# Shaping a minibinder for a glutathione binding-like protein

How does a small helical protein cover a surface where oily patches and charged groups lie side by side? That is the problem posed by this site on the glutathione binding-like protein of Acinetobacter baumannii. Its helices display aromatic rings and aliphatic side chains among serines, lysines, arginines and glutamates. Burying hydrophobic surface is generally favorable, but any polar group that loses its water needs a new partner.

The target sequence: LIPKSSSFERYEMMSLLSIISMDIHKNFSAFFYKEKIDSWIEVSKHKLSRSFDFIENKLQSNQYLNGNEISIADFYFFVMLHWCDYFSIDLEKWPKILNLKYNLGKRSSVQEVLKFESSIVL

The starting binder, 82 residues long: DEDEEEEEEEAIEEIAEAMKKILELIKKYKKNKEDDIEFFEKLRKLVVELLEKLVDHDSVIEKLVRFLILFLGFIMPKALAN

Backbone model:
């Protein structure tokens, strides 16, 4: 049995969402925790670094996580990269991820949200 | 086009329902002082559940990025910080 094209694309998307959720999003719990636990933060940064190594290699020459077309996985990942900025997690080791972040950040839809966020004064 | 507009409306409803569930979870967490680790895991699962539903709406996702990034990127973190 050969899966339909849309079924294969759906499987690949679900896989990307799972990777981002389990291997990236999950590791931010230490940063949101009510108390700063340095050892937990350091382990979490190390795990994030390994996940970014994986994604950096997976990107190769692709414009987006799932190839040449933007998808929901790219925006989920962008939020994770935005949280890196919020928590001062340096991304200089991953130039392809930085390029993806830059290209997503240039989209007018994203810039509108980022400008709105920066205009909120607390 | 009517198909794209209907797809967008369905995605907006999914986002609104998920936002309601997430905000209710945050209120319960602050009221009951539940375990932060368990709470964050429940929150993450609700987020990925929403995104999995939006896979079927991928053709309109760019139009909805404002809701996704605004909610996930700073509304949810600010609600958690307070």
């Amino acid at each position: 049995l050969i899966p339909k094209s849309s079924s294969f694309e759906r499987y690949e998307m679900m896989s990307l969402l799972s990777i981002i959720s389990m291997d990236i999003h999950k590791n931010f719990s230490a940063f949101f925790y009510k108390e700063k636990i340095d050892s937990w933060i350091e382990v979490s940064k190390h795990k994030l670094s390994r996940s970014f190594d994986f994604i950096e290699n997976k990107l190769q020459s692709n414009q987006y996580l799932n190839g040449n077309e933007i998808s929901i996985a790219d925006f989920y990942f962008f939020v994770m990269l935005h949280w890196c900025d919020y928590f001062s997690i340096d991304l200089e080791k991953w130039p392809k991820i930085l390029n993806l972040k830059y290209n997503l950040g240039k989209r007018s839809s994203v810039q509108e949200v980022l400008k709105f966020e920066s205009s909120i004064v607390l | 086009d009517e198909d794209e507009e209907e797809e967008e409306e369905e995605a907006i409803e999914e986002i609104a329902e998920a936002m309601k569930k997430i905000l209710e979870l945050i209120k319960k967490y602050k009221k009951n002082k539940e375990d932060d680790i368990e709470f964050f895991e429940k929150l993450r699962k609700l987020v990925v559940e929403l995104l999995e539903k939006l896979v079927d709406h991928d053709s309109v996702i760019e139009k909805l990025v404002r809701f996704l990034i605004l909610f996930l990127g700073f509304i949810m973190p600010k609600a958690l910080a307070n």

All structures and binding outcomes here are computed predictions, with no laboratory measurement behind them. The binder meets the target through its second and third helices and the loop between them. Each trial makes one or more substitutions in the running best, which at first is the starting design.

## 1. R44->H

Binder R44, on helix 2, hydrogen bonds to target S21 and lies against H25 and K26, despite sharing the lysine's positive charge. Replacing it with histidine brings a large predicted loss.

The binder can no longer be placed reliably, so there are no new contacts to read. Histidine may be unable to match arginine's reach and hydrogen bonding.

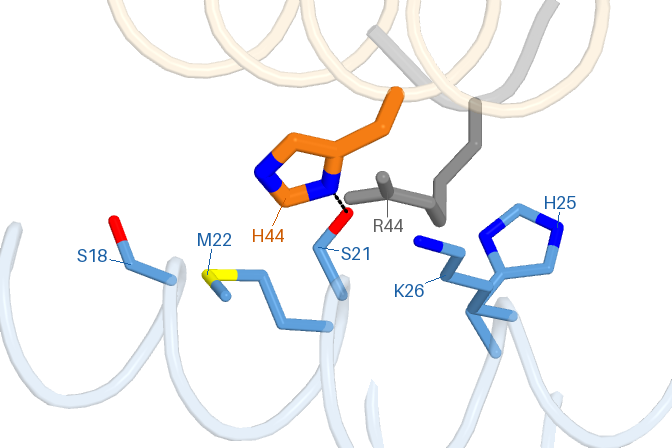
R44->H, with the old side chain in gray, the new one in orange, and target residues including S21, H25 and K26 in blue. Only one of the repeated predictions is pictured each time, with dashes for its possible hydrogen bonds; only those that persist from model to model count as bonds in the text.

## 2. V65->A

On helix 3, binder V65 rests against target F75 and S109. With alanine here, computed binding goes up, and this becomes the running best.

A65 keeps only the F75 contact, while binder I61 picks up target S71 and binder R66 picks up target S109. A smaller side chain may let the helix settle more comfortably, although helix 2 gives up some packing.

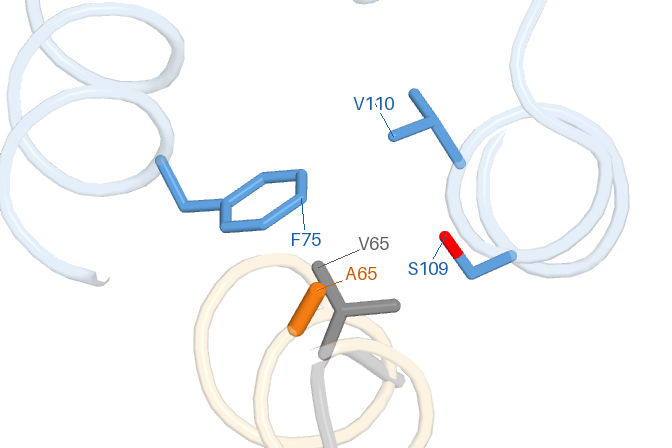
V65->A beside target F75, S109 and V110.

## 3. F74->I and I75->E

Both positions lie on helix 3, where binder F74 touches target H82, V113, L114 and E117, and binder I75 has no stable target contact. The pair yields a predicted gain and joins A65 in the running best.

I74 retains only target V113, and E75 grazes target I120. On helix 2, binder D36 gains a hydrogen bond to the backbone of target K34. Removing the ring may improve the overall fit, or glutamate may suit a fairly exposed position, but neither substitution can be credited alone.

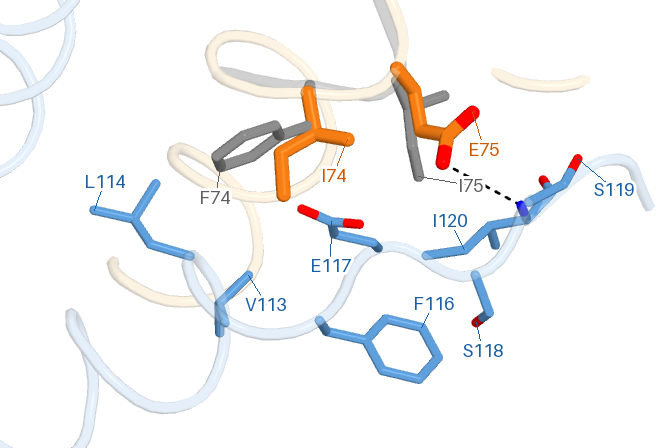
F74->I and I75->E near target V113, L114, E117 and I120.

## 4. M76->V

Binder M76, on helix 3, lies against the rings of target F32 and W83. When it becomes valine, computed binding goes down, so methionine stays.

V76 makes no lasting contact with the target. A long, flexible methionine can mold itself to aromatic surfaces that a short, branched valine probably cannot reach.

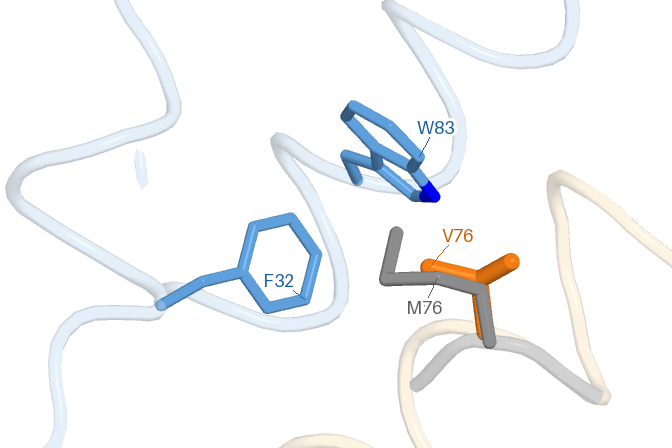
M76->V with target F32 and W83.

## 5. I26->V and L70->F

Binder I26, on helix 1, has no regular target partner, and L70, on helix 3, only brushes target V113. The predicted effect of changing both is negative, and neither substitution is kept.

V26 stays off the interface, while F70 now sits against target V113 and F116. That added contact does not explain the loss, which could stem from either substitution.

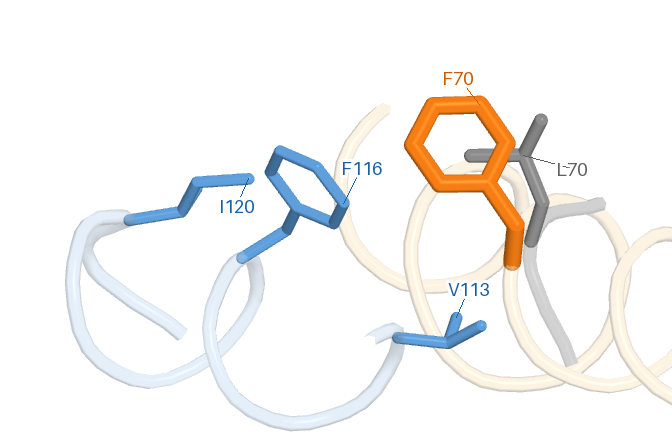
L70->F near target V113, F116 and I120.

## 6. I61->L

Early in helix 3, binder I61 contacts target S71 and F75. Swapping it for its isomer leucine leaves computed binding about level, and the running best stands.

L61 keeps both partners and adds target I70 and I72. The position seems to accept either shape, and touching more residues brings no evident benefit.

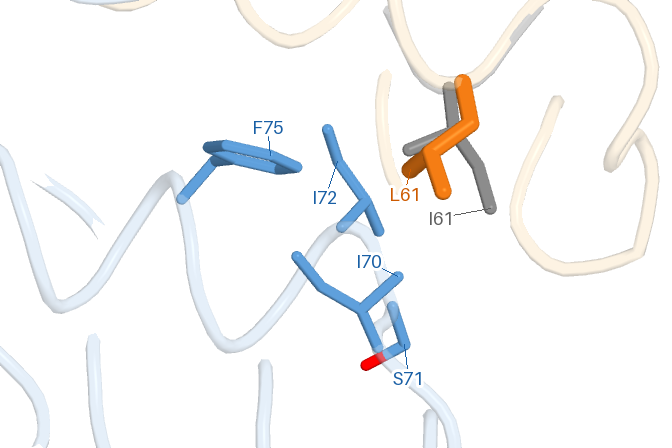
I61->L among target I70, S71, I72 and F75.

## 7. D36->N and E62->T

Binder D36, on helix 2, touches target Y33 and K34 and hydrogen bonds to the K34 backbone. Binder E62, on helix 3, forms a salt bridge with target R107 and a hydrogen bond with S109. With both acids neutralized, computed binding goes down sharply.

The binder shifts on the target. N36 keeps Y33 and bonds to the backbone of target F32, while T62 loses both partners. The broken salt bridge is a plausible cause, though this trial cannot separate the two substitutions.

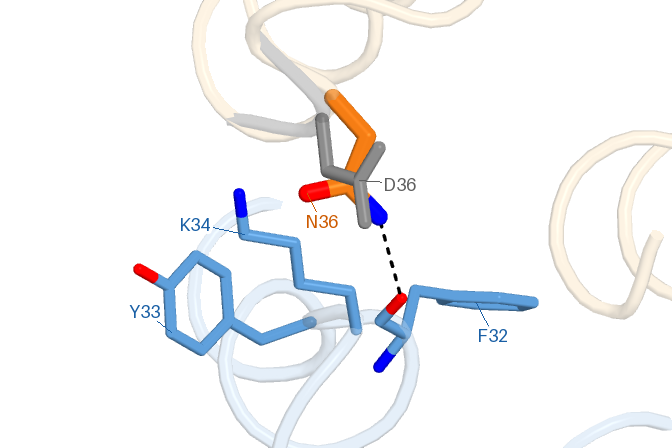
D36->N beside target F32, Y33 and K34.

## 8. E62->D

Aspartate shortens binder E62, the partner of target R107 and S109, by one carbon. The predicted effect is neutral, and glutamate remains in the running best.

D62 preserves the salt bridge and the hydrogen bond, and also nestles against S109. Exact length appears to matter little as long as a carboxylate reaches these partners.

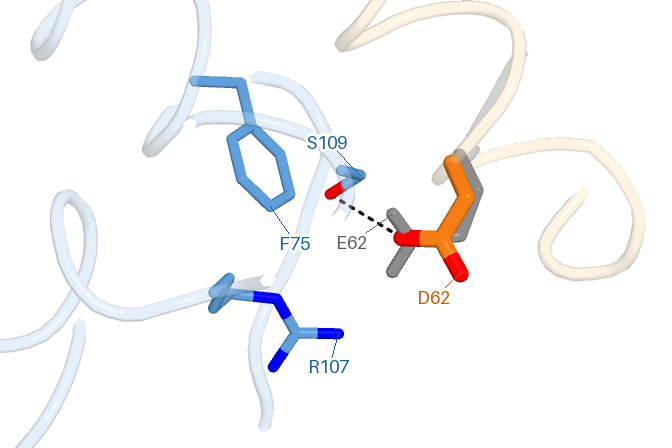
E62->D with target F75, R107 and S109.

## 9. F40->Q and L70->F

Binder F40, on helix 2, spreads across target H25, K26, F28, S29, F32 and W83, while binder L70 skims target V113. Substituting both makes little difference to computed binding, and the pair is not adopted.

Q40 contacts only S29, now with a hydrogen bond, and F70 merely grazes V113. The polar bond might offset the lost aromatic packing, or the substitutions might offset each other. The contacts leave this unresolved.

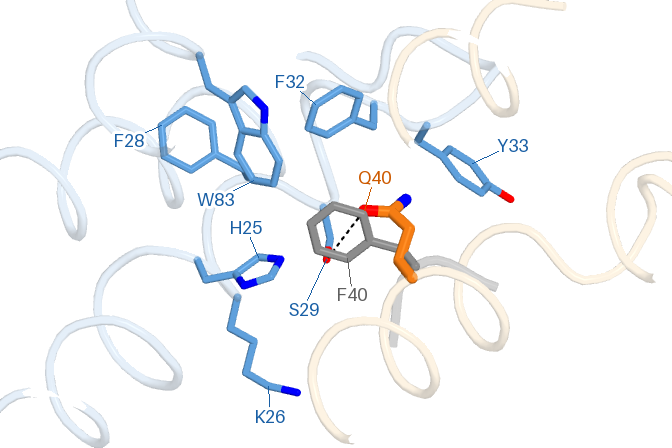
F40->Q facing target residues including H25, S29, F32 and W83.

## 10. P77->R

Late in helix 3, binder P77 sits against target F32 and Y86. Arginine in its place produces a large predicted loss.

R77 reaches instead to target L122 and hydrogen bonds to the backbone of target E117. Binder L72 also loses its backbone hydrogen bond to target W83. Proline's compact ring probably both suits the aromatic patch and shapes the local backbone for that bond.

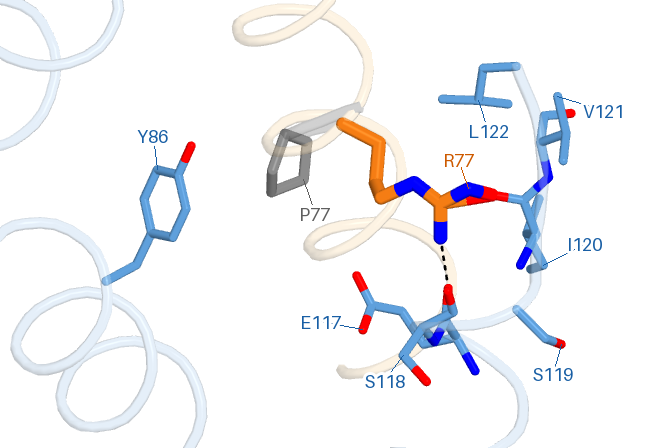
P77->R with target residues including Y86, E117 and L122.

## 11. R44->K and K78->R

Binder R44 bonds to target S21 and leans on H25 and K26, while binder K78, on helix 3, has only a glancing contact with target S119. Both substitutions preserve charge. Their predicted effect is strongly negative.

No dependable binding arrangement emerges. Since histidine at position 44 did the same, losing arginine's flat, hydrogen-bonding guanidinium group is the likelier cause, although K78->R may contribute.

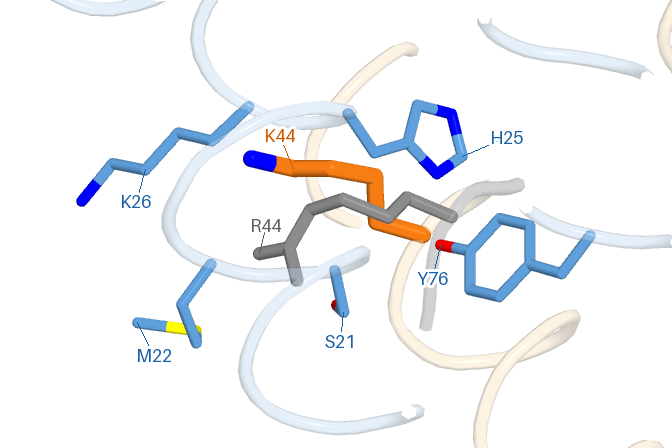
R44->K near target S21, H25, K26 and Y76.

## 12. K30->R

Binder K30 lies on helix 1 and has no persistent contact with the target. With arginine there, computed binding is essentially unchanged, and lysine is retained.

R30 finds no target partner either. A swap that keeps the charge outside the interface presumably has little to act on.

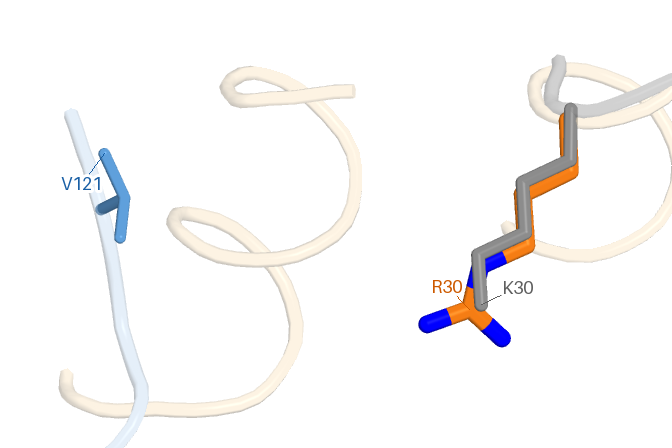
K30->R shown with target V121.

## 13. E62->P

Proline replaces binder E62, which pairs with target R107 and S109. The result is a predicted loss.

P62 has no stable target contact, and nearby binder I61 lets go of target S71. The missing carboxylate is the simplest explanation, though proline may also disturb this part of helix 3.

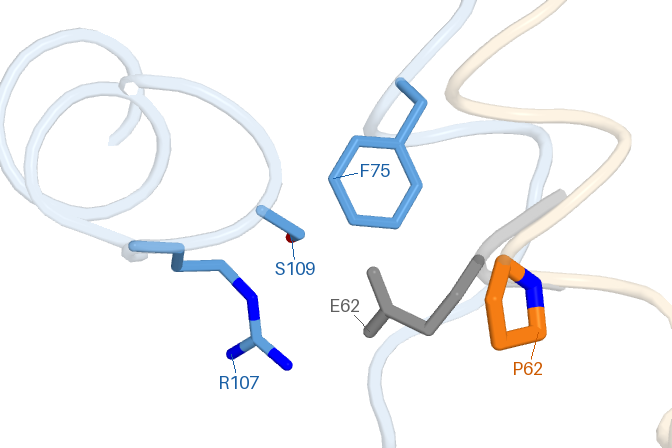
E62->P beside target F75, R107 and S109.

## 14. K78->F

Binder K78, which scarcely reaches target S119, becomes phenylalanine. Computed binding goes down.

The new ring rests on target I120, so the local contacts do not account for the loss. One possibility is that this peripheral position is better served by a charged, water-friendly side chain.

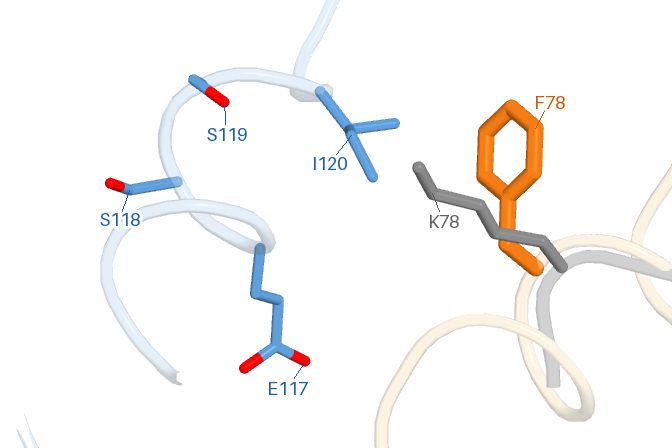
K78->F alongside target E117, S118, S119 and I120.

## 15. K31->E and I69->V

Binder K31, on helix 1, lies off the interface, whereas I69, on helix 3, fits against target V110, V113 and L114. Reversing the first one's charge and trimming the second gives a predicted loss.

E31 finds no target partner, and V69 keeps the old contacts while adding target F78. Valine may fill the space less snugly, but the charge reversal could also be responsible.

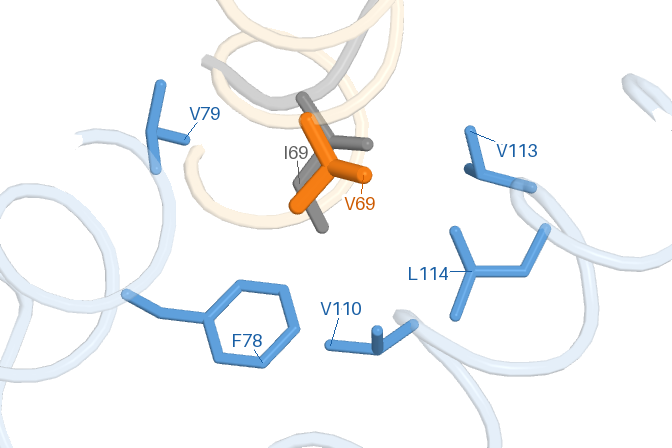
I69->V among target F78, V110, V113 and L114.

## 16. I69->F

This time binder I69 changes alone, bringing an aromatic ring to its spot against target V110, V113 and L114. The predicted effect is negative.

F69 holds on to V110 and V113 but trades L114 for target F78. A broad, flat ring probably matches this hydrophobic patch less well than isoleucine does.

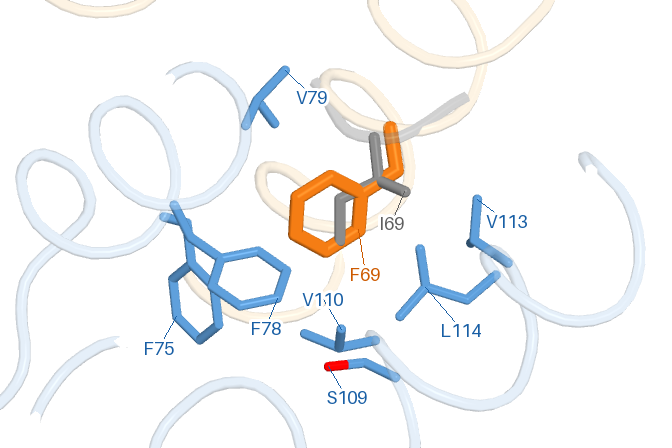
I69->F with target residues including F78, V110, V113 and L114.

## 17. E62->Y

Tyrosine takes the place of binder E62, the acid that engages target R107 and S109. Computed binding goes down steeply.

The binder moves to a different position, with Y62 lying against target I72 and hydrogen bonding to its backbone. Binder I61 and L64 lose their packing. Removing the charge likely releases an anchor, and the bulky ring may encourage the shift.

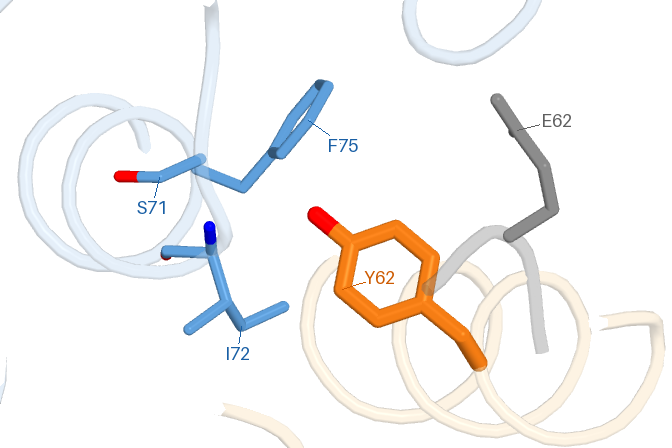
E62->Y near target S71, I72 and F75, with the old binder laid onto the new pose.

## 18. I69->L

Leucine has the same size as binder I69, which contacts target V110, V113 and L114, but it branches one carbon farther out. The swap leads to a predicted loss.

L69 gains target F78 and V79 and gives up L114. With size and hydrophobicity nearly constant, the shape of the side chain is the likely difference.

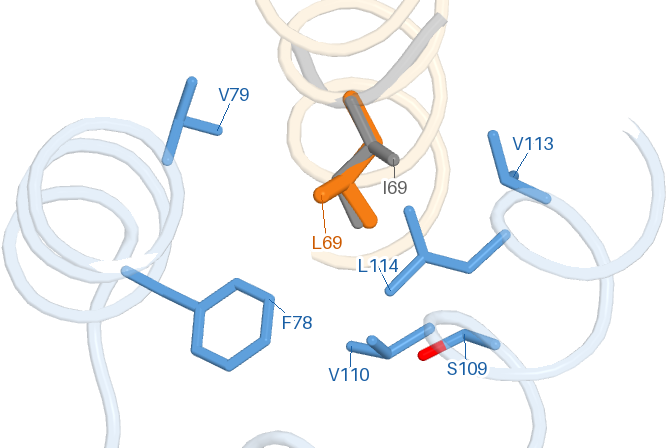
I69->L among target F78, V79, V110, V113 and L114.

## The overall best

The best design is the one from trial 3, carrying V65->A, F74->I and I75->E. It shows a large predicted gain over the start, and its interface is modelled with confidence.

Its sequence: DEDEEEEEEEAIEEIAEAMKKILELIKKYKKNKEDDIEFFEKLRKLVVELLEKLVDHDSVIEKLARFLILFLGIEMPKALAN

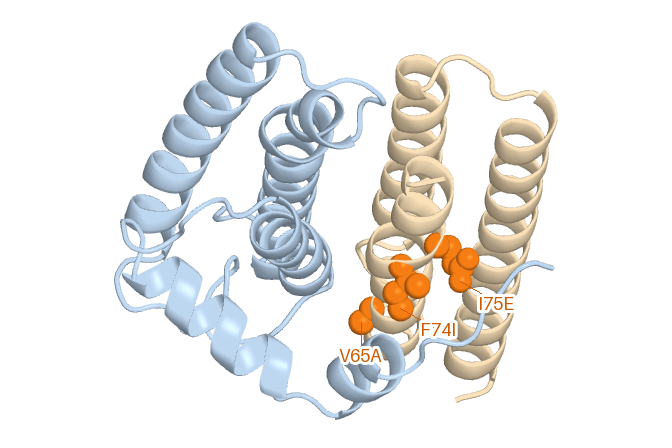
The whole final complex, with the target in pale blue, the binder in pale orange and the side chains that differ from the start as orange spheres.

## What this target wants from a binder

The predictions favor two polar anchors. One is arginine at binder position 44, reaching target S21 and lying along H25 and K26. The other is an acid at binder position 62, either glutamate or aspartate, paired with target R107 and S109. Binder E41, D56 and R66 form further modelled salt bridges with target K26, R10 and E112 respectively, though no trial tests them.

For hydrophobic packing, fit appears to count for more than bulk. The predictions favor a small alanine at binder position 65 against target F75, isoleucine at 69 against target V110, V113 and L114, and either isoleucine or leucine at 61. Binder M76 and P77 suit the aromatic patch of target F32, W83 and Y86, while binder I74 and E75 are supported only as a pair. Binder L51, V55, L68 and L72 also pack broadly but are untested, and the widely connected F40 can give way to glutamine, at least alongside L70->F.

The predictions argue against replacing binder R44, removing the acid at 62, reshaping I69, shortening M76 to valine, or putting arginine at 77 or phenylalanine at 78. Extra contact alone is a poor guide on this surface, where several variants touch more of the target while computed binding stays level or goes down.